Engineer: What surface does this minibinder cover on its target, a metallo-beta-lactamase domain-containing protein from Acidobacteriota?

Target: MYKLETFAVGPLGCNCSLLWDPEAGTGVVVDPGGDGARIAARVQALGFRVRALLHTHAHFDHVGATRELQDLWQCPALLHEGDRFLLDALDMQTGLFGMDPIPRPETAGLAHGDVLEGLKTLHTPGHTPGSCCFHGAFERGGVVLAGDTLFQGGVGRTDLWGGSWEHLEESIHRELYALPDATLVIPGHGPSTTIGGEARENPYVRRTGRS

Starting binder: MKKTFKELARKFGELAVERAPEDYMADAEFWKKIRDEFYEKYGLSPDDMTFEEFTDLPLSMMKGFFEVLEERRRERQ

Folding the sequences together gives this model.
């Protein structure tokens, strides 16, 4: 049975998620956006071995501790190739925010349909070309770690470098609104929501009726 | 009178593309310096920004840089 713990990290409050199997003693960390020492201490206290660092996308506030933790745990960091251009520009990202450079992580490819630690990768381009969500179909309705694709009452911006409204809208319909309505949504920032709630009430993208 | 983020992003691109060194992608000091110069030129201060302005403007400026860069590369062909 997988356990999930989420907490905000870094200067922009990125939701970092820890997902692990206590019996196997293994898990993953998703979007380690900052506060690497805090993330490391929490993983040590929970007592699992990190198999990989997963990333919903490569904006700097979602990868801020990745290289530090990759070096500490000697584990791969996974990112969809559509966001390599954002890693190439990591020093530009941090510089424009007036922040110190982040060491560039070494990433391996992440693809739609990949499964690791019970999380299925959904390629959901729109906010960025390589944006992904991670869906765990756990016994009690499941969870989707949605990065900056879907928020409570909102959606990811598509007016930034590499963004596309048409792709975001299609991704939400095809990949997220196809999930069970009870699925918990943990966005990249801010409070959780549900697929069913957003499908009915989201001001930007709603599921049309299928009754 | 405040400029829109789109207008500011374009102005940033015009400034930064002219000044960018050949290795700009890996030059964090360039980005900090050109950001500070741009903010001073347009009367912007991070201390006076809302959280939305603080987070959205740098990302818009990044887009503006690449838009101007691509336009100027096309003009040279």
């Amino acid at each position: 049975m997988y356990k999930l713990e989420t907490f905000a990290v870094g200067p922009l409050g990125c939701n970092c998620s820890l997902l692990w199997d206590p019996e196997a003693g293994t898990g993953v960390v998703v979007d380690p956006g900052g506060d690497g020492a805090r993330i490391a201490a929490r993983v040590q206290a929970l007592g699992f071995r990190v198999r990989a660092l997963l990333h919903t996308h490569a904006h700097f506030d979602h990868v801020g501790a990745t290289r530090e933790l990759q070096d500490l745990w000697q584990c791969p960091a996974l990112l969809h190739e559509g966001d390599r251009f954002l890693l190439d520009a990591l020093d530009m990202q941090t510089g424009l925010f007036g922040m110190d450079p982040i060491p560039r992580p070494e990433t391996a490819g992440l693809a739609h349909g990949d499964v690791l630690e019970g999380l299925k990768t959904l390629h959901t381009p729109g906010h960025t070309p390589g944006s992904c969500c991670f869906h765990g179909a756990f016994e009690r309705g499941g969870v989707v770690l949605a990065g900056d694709t879907l928020f409570q009452g909102g959606v990811g911006r598509t007016d930034l470098w590499g963004g596309s409204w048409e792709h975001l809208e299609e991704s939400i319909h095809r990949e997220l609104y196809a999930l069970p309505d009870a699925t918990l949504v943990i966005p990249g920032h801010g409070p959780s929501t549900t697929i069913g709630g957003e499908a009915r009430e989201n001001p930007y993208v709603r599921r049309t009726g299928r009754s | 009178m405040k400029k829109t983020f789109k207008e500011l992003a374009r102005k940033f691109g015009e400034l930064a593309v002219e000044r960018a060194p050949e290795d700009y992608m890996a030059d964090a000091e360039f980005w900090k310096k050109i950001r500070d110069e741009f903010y001073e030129k347009y009367g912007l201060s991070p201390d006076d920004m809302t959280f939305e302005e603080f987070t959205d403007l740098p990302l818009s400026m990044m887009k503006g840089f690449f838009e101007v860069l691509e336009e100027r590369r096309r003009e040279r062909q």

Analyst: A largely hydrophobic helical patch around target Met92, Leu96 and Phe97, bordered by loops carrying Leu12, Asp100 and the stretch from Arg157 to Trp161. All structures and binding outcomes here are computed, not measured.

Engineer: What does Trp31Met/Lys32His do in the binder's second helix?

Analyst: Predicted affinity decreases sharply. Trp31 lies against target Met92, Gly95 and Leu96, and methionine misses Leu96. Histidine gives up the lysine's salt bridge to target Asp100 and its contacts with Gly95 and Met99. Either swap could be responsible.

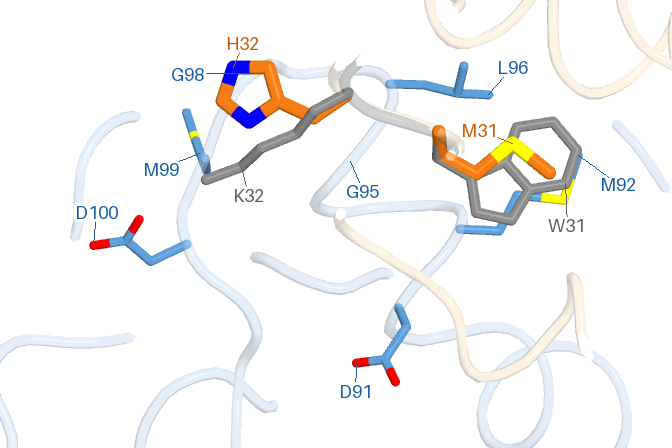
Trp31Met/Lys32His, old side chains gray and new ones orange, with target Met92, Leu96 and Asp100 in blue. These views use one predicted model apiece and draw its polar contacts as dashes; the text follows the consensus of the predictions, so the two can differ.

Engineer: And Met62Val/Lys63Tyr/Phe65Arg/Phe66Arg, in the third helix?

Analyst: Predicted affinity holds about level, so the start remains the running best. Positions 62 and 66 leave target Trp161, while Tyr63 trades a hydrogen bond to the target's Asp159 backbone for one to its His59. New contacts with target Phe85 and Leu86 may offset the losses.

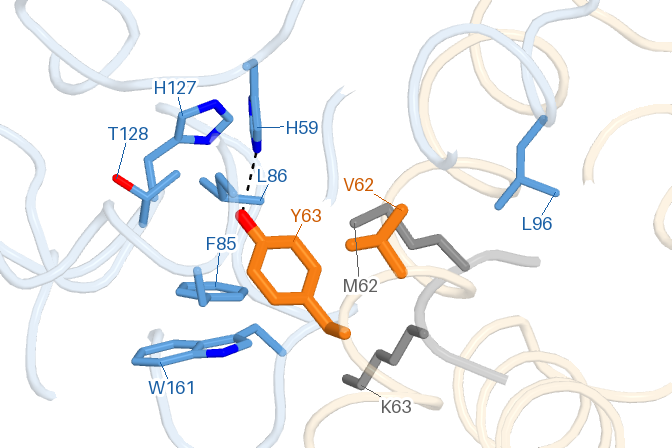
Lys63Tyr and Met62Val with target His59, Phe85, Leu86 and Trp161.

Engineer: What about Met25Leu/Thr55Val, in a loop and the third helix?

Analyst: Predicted affinity increases, and both swaps carry forward. Leu25 meets target Asp88 and Ala89, as methionine does. Val55 keeps target Leu12 and adds Phe97. Replacing a hydroxyl with a methyl plausibly suits those nonpolar neighbours, though neither swap is tested alone.

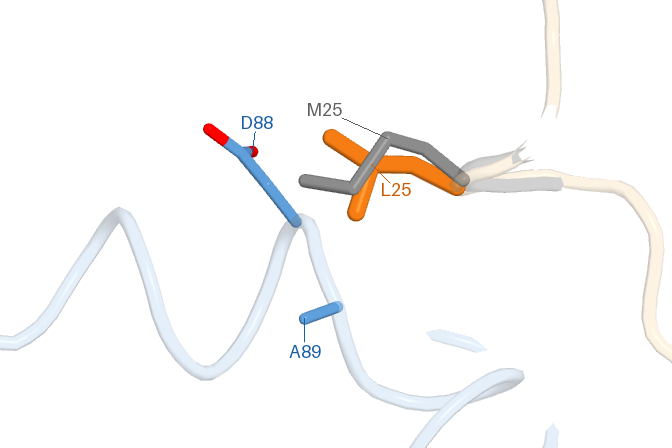
Met25Leu beside target Asp88 and Ala89.

Engineer: How does Leu59Tyr/Phe66Tyr fare?

Analyst: Predicted affinity is about unchanged, and neither is kept. Tyr59 adds a hydrogen bond to target Gln93 and touches the target's His59, while Tyr66 keeps the phenylalanine's partners. Binder Val55 loses target Phe97, perhaps cancelling any gain.

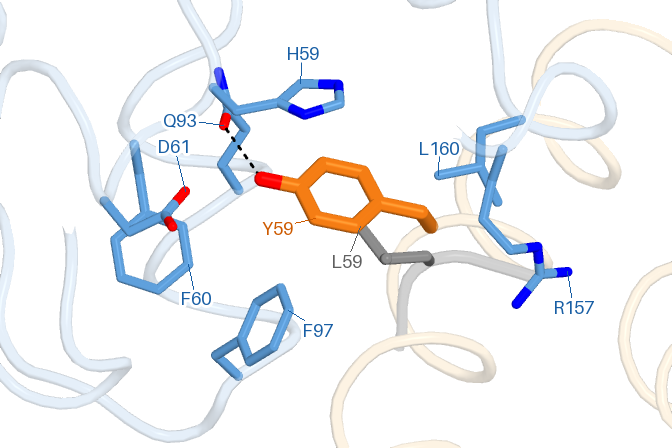
Leu59Tyr among target His59, Gln93, Phe97 and Leu160.

Engineer: What comes of Ala28Gly/Lys32Ser/Met62Leu/Phe66His, across the second and third helices?

Analyst: Predicted affinity decreases. Gly28 largely withdraws from target Asp91 and Pro101, and short, neutral Ser32 cannot form the salt bridge to Asp100. Leu62 exchanges target Gln93 and Trp161 for Leu96, and His66 loses target Met92. The cost could lie with any of them.

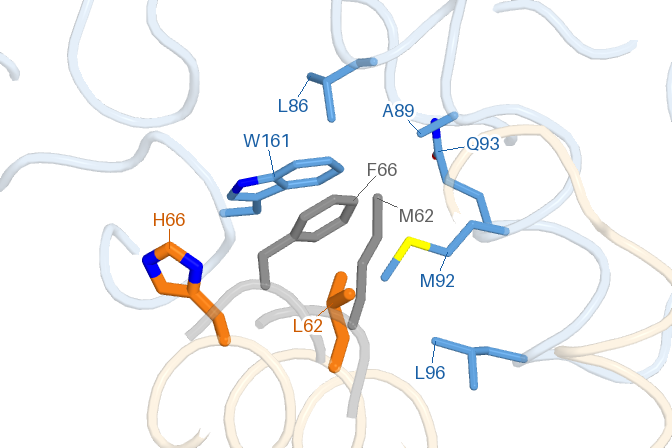
Met62Leu and Phe66His with target Met92, Gln93, Leu96 and Trp161.

Engineer: And Ala28Val/Trp31Leu/Pro58Tyr/Lys63Val?

Analyst: There is a large decrease in predicted affinity. The binder cannot be placed reliably, so its new contacts are unknown. Shrinking Trp31, or forcing tyrosine in where Pro58 meets target Leu96 and Phe97, might spoil the fit.

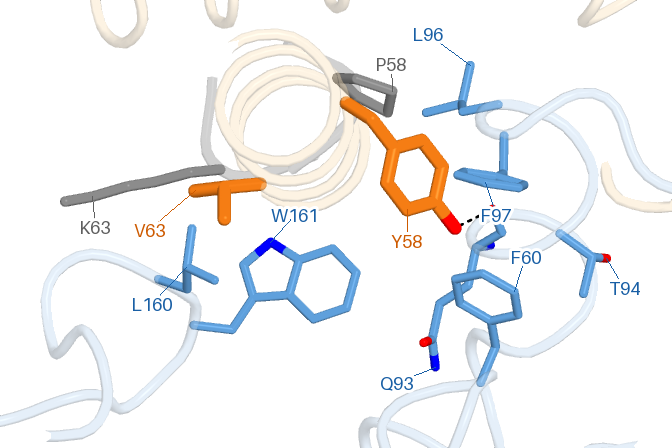
Pro58Tyr and Lys63Val with target Leu96, Phe97 and Leu160.

Engineer: What happens with Arg35Met/Phe66Met?

Analyst: Predicted affinity decreases steeply. From the second helix, Arg35 hydrogen-bonds to the backbone of target Leu96 and rests against Phe97 and Gly98. Methionine's side chain cannot donate that bond and touches only Leu96. Met66 also loses target Met92, so the cause may be shared.

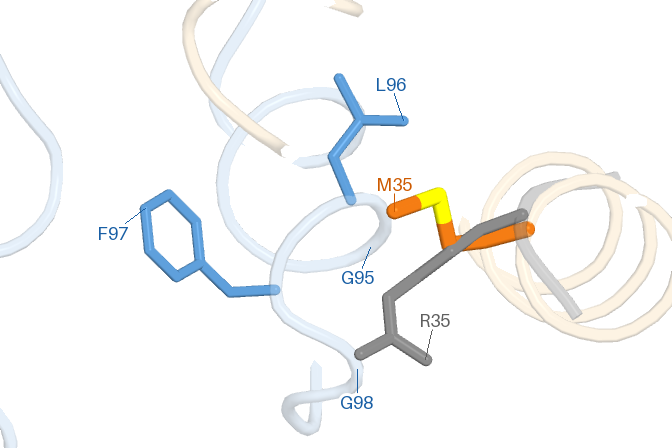
Arg35Met beside target Leu96, Phe97 and Gly98.

Engineer: How about Asp27Asn/Phe54Leu, in a loop and the third helix?

Analyst: Predicted affinity stays much the same, and the running best stands. Residue 27 only grazes target Asp91 either way. Leu54 gives up most of the ring's contact with target Phe97 and Met99, suggesting that this packing is dispensable.

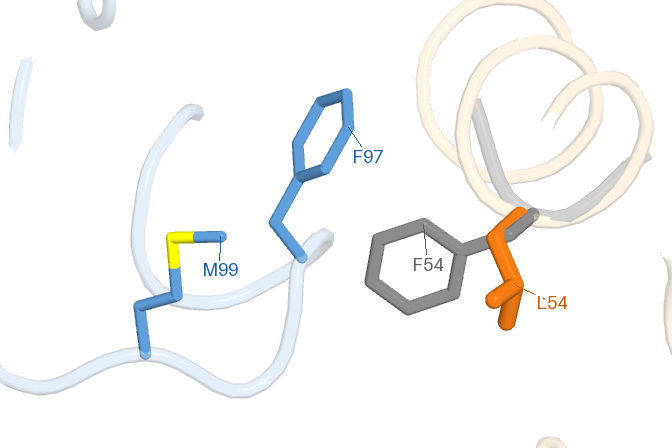
Phe54Leu with target Phe97 and Met99.

Engineer: And Trp31Lys/Phe51Asp?

Analyst: Predicted affinity decreases greatly, and no dependable bound arrangement emerges. Trp31 covers the target's helical patch, and Phe51, in the third helix, covers target Leu12. Charged replacements are probably costly to bury against such nonpolar surfaces.

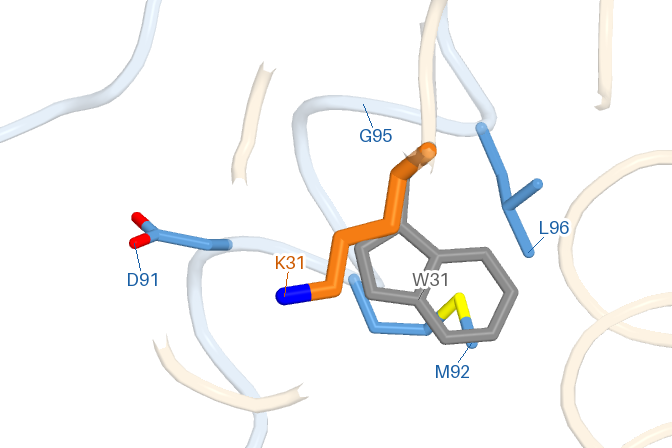
Trp31Lys with target Met92, Gly95 and Leu96.

Engineer: What does Arg35Lys/Phe51Asn/Met62Leu/Phe66His give?

Analyst: A large decrease in predicted affinity. Lys35 stays positive but loses the hydrogen bond to target Leu96, along with the Phe97 and Gly98 contacts. Asn51 leaves target Leu12, and Leu62 leaves target Met92 and Gln93. Charge alone may be insufficient at 35, though the other swaps cloud that inference.

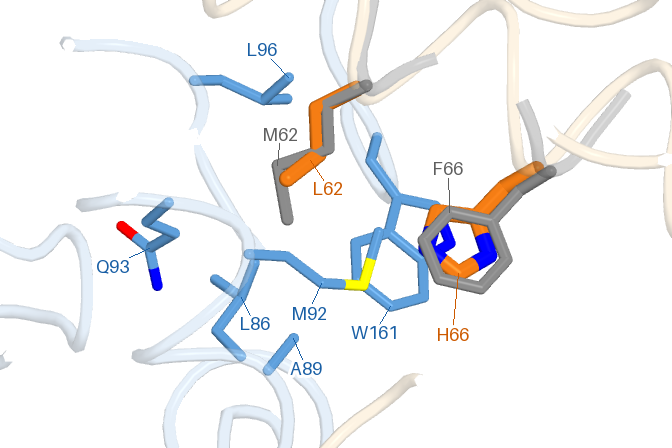
Met62Leu and Phe66His near target Met92, Leu96 and Trp161.

Engineer: What about Phe51Leu/Pro58Ala, both in the third helix?

Analyst: Predicted affinity decreases. The smaller Leu51 scarcely reaches target Leu12. Ala58 retains target Leu96 and Phe97, but binder Trp31 and Phe54 slip off target Leu96 and Met99 respectively, hinting at a looser fit.

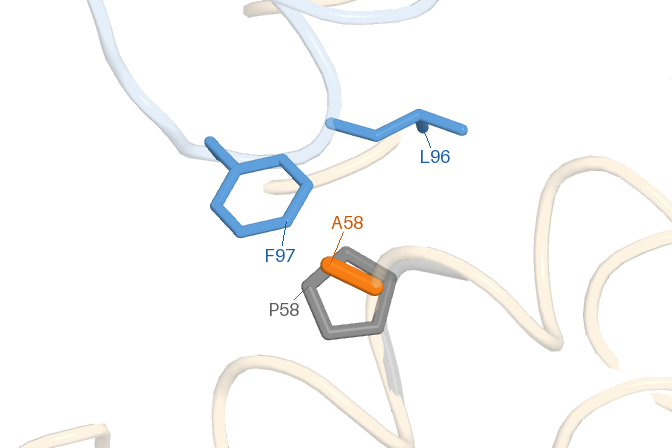
Pro58Ala beside target Leu96 and Phe97.

Engineer: And Val55Ile/Pro58Met?

Analyst: Predicted affinity decreases sharply. Both positions keep their partners, yet binder Arg35 loses target Phe97 and Gly98. The added bulk may shift how the binder sits.

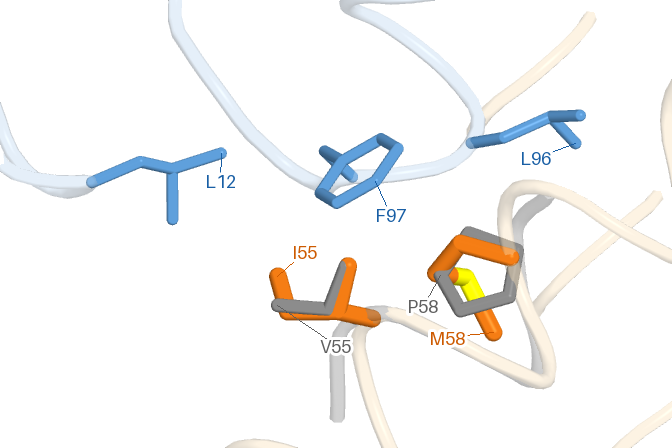
Val55Ile/Pro58Met with target Leu12, Leu96 and Phe97.

Engineer: How does Pro58Met/Leu59Ile compare with the running best?

Analyst: Again, predicted affinity decreases by a wide margin. Ile59 loses target Phe97, and binder Asp56 comes near the like-charged target Asp159. Arg35 sheds the same contacts as in the previous trial, which casts suspicion on the shared Pro58Met.

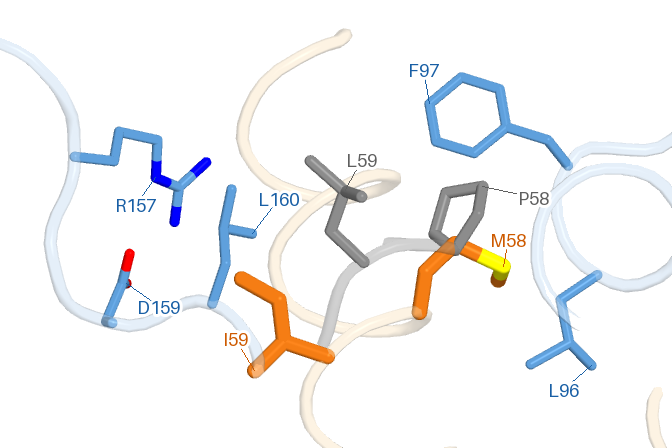
Pro58Met/Leu59Ile with target Leu96, Phe97, Asp159 and Leu160.

Engineer: What does Ala28Gly/Gly64Glu do?

Analyst: Predicted affinity increases, making this the running best. Gly28 gives up alanine's packing against target Asp91 and Pro101, while binder Lys32 gains target Gly95. Position 64 has no lasting target contact either way, so contacts explain little. Glutamate may stabilize the third helix better than glycine does.

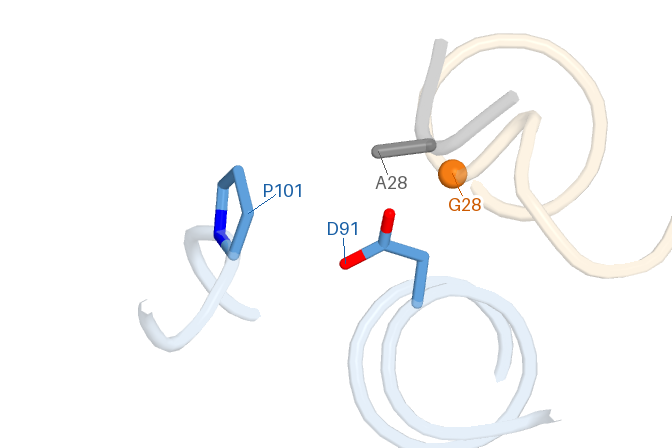
Ala28Gly beside target Asp91 and Pro101.

Engineer: And Asp27Asn/Asp36Asn/Pro46Val/Leu59Gln?

Analyst: This trial increases predicted affinity, and all four carry forward. Loop positions 27 and 46 and second-helix position 36 stay clear of the target, and Gln59 keeps leucine's contacts with target Phe97 and Leu160. The contacts don't explain the gain, though removing two negative charges might help near a site with several aspartates.

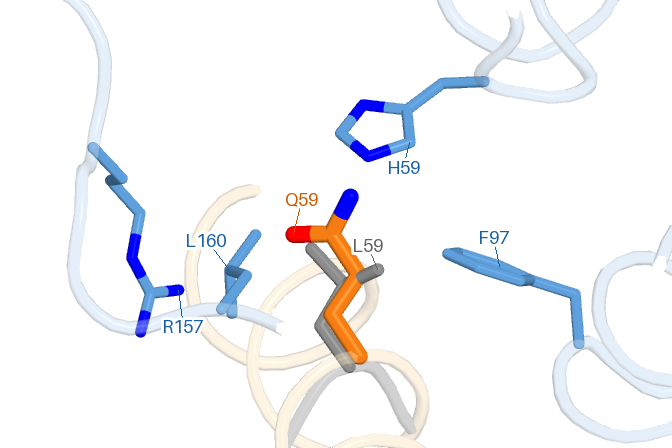
Leu59Gln with target Phe97, Arg157 and Leu160.

Engineer: What about Gln59Leu/Met62Phe?

Analyst: Predicted affinity hardly moves, so neither is adopted. Leu59 adds target Arg157 and Phe62 adds target Leu160, but other contacts go, including binder Val55's with target Leu12. Packing seems merely redistributed.

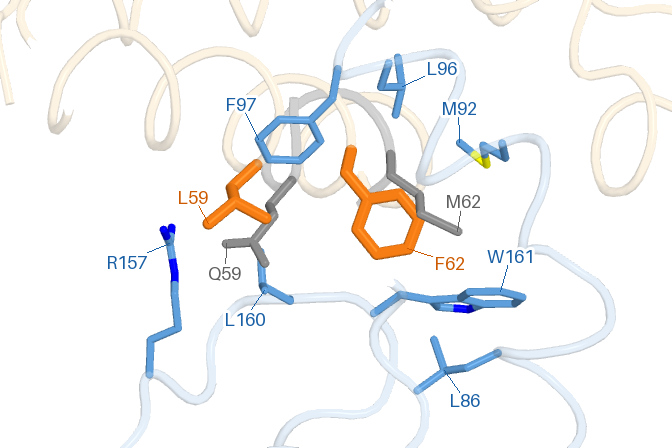
Gln59Leu/Met62Phe among target Met92, Phe97, Arg157 and Leu160.

Engineer: How does Ala26Tyr/Pro58Ile fare?

Analyst: Predicted affinity decreases heavily. From its loop, Tyr26 newly reaches target Arg104. Ile58 keeps target Leu96 and Phe97, but binder Arg35 again loses Phe97 and Gly98, consistent with a larger residue at 58 disturbing the fit.

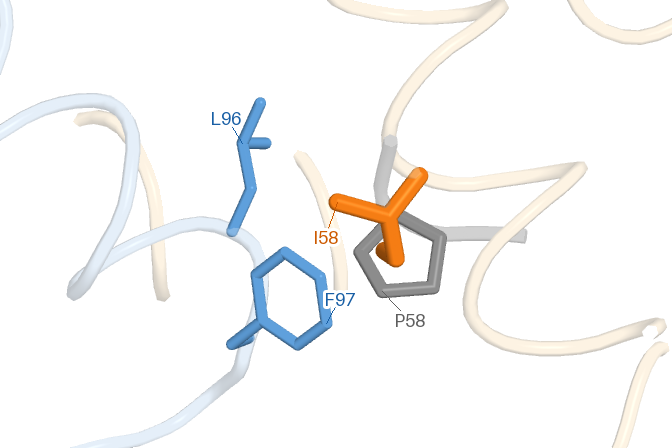
Pro58Ile beside target Leu96 and Phe97.

Engineer: Which design is best overall?

Analyst: The one carrying Met25Leu/Asp27Asn/Ala28Gly/Asp36Asn/Pro46Val/Thr55Val/Leu59Gln/Gly64Glu. Predicted affinity increases greatly over the start, and the interface is modelled with confidence.

Final binder: MKKTFKELARKFGELAVERAPEDYLANGEFWKKIRNEFYEKYGLSVDDMTFEEFVDLPQSMMKEFFEVLEERRRERQ

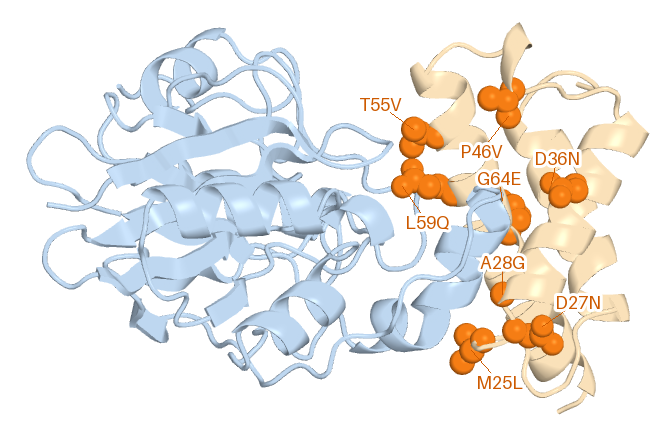
The final complex, target pale blue and binder pale orange, with side chains that differ from the start as orange spheres.

Engineer: What does this target want from a binder?

Analyst: The predictions favor hydrophobic cover over target Met92, Leu96 and Phe97, edged with polar anchors. Because the swaps come in groups, each position's role is an inference.

On the binder, they favor the broad ring of Trp31 and compact Pro58 against that patch, Arg35 bonding to the target's Leu96 backbone, and Lys32 pairing with its Asp100. Nonpolar Phe51 and Val55 cover target Leu12. Met62 and Phe66 cover target Met92 and Trp161, although these binder positions, like 54, 59, 63 and 65, accept some alternatives. Changes away from the contact surface may help too.

The predictions disfavor replacing Trp31 or Arg35, shrinking Phe51 or making it polar, giving up the Lys32 salt bridge, and replacing Pro58, especially with something bulkier.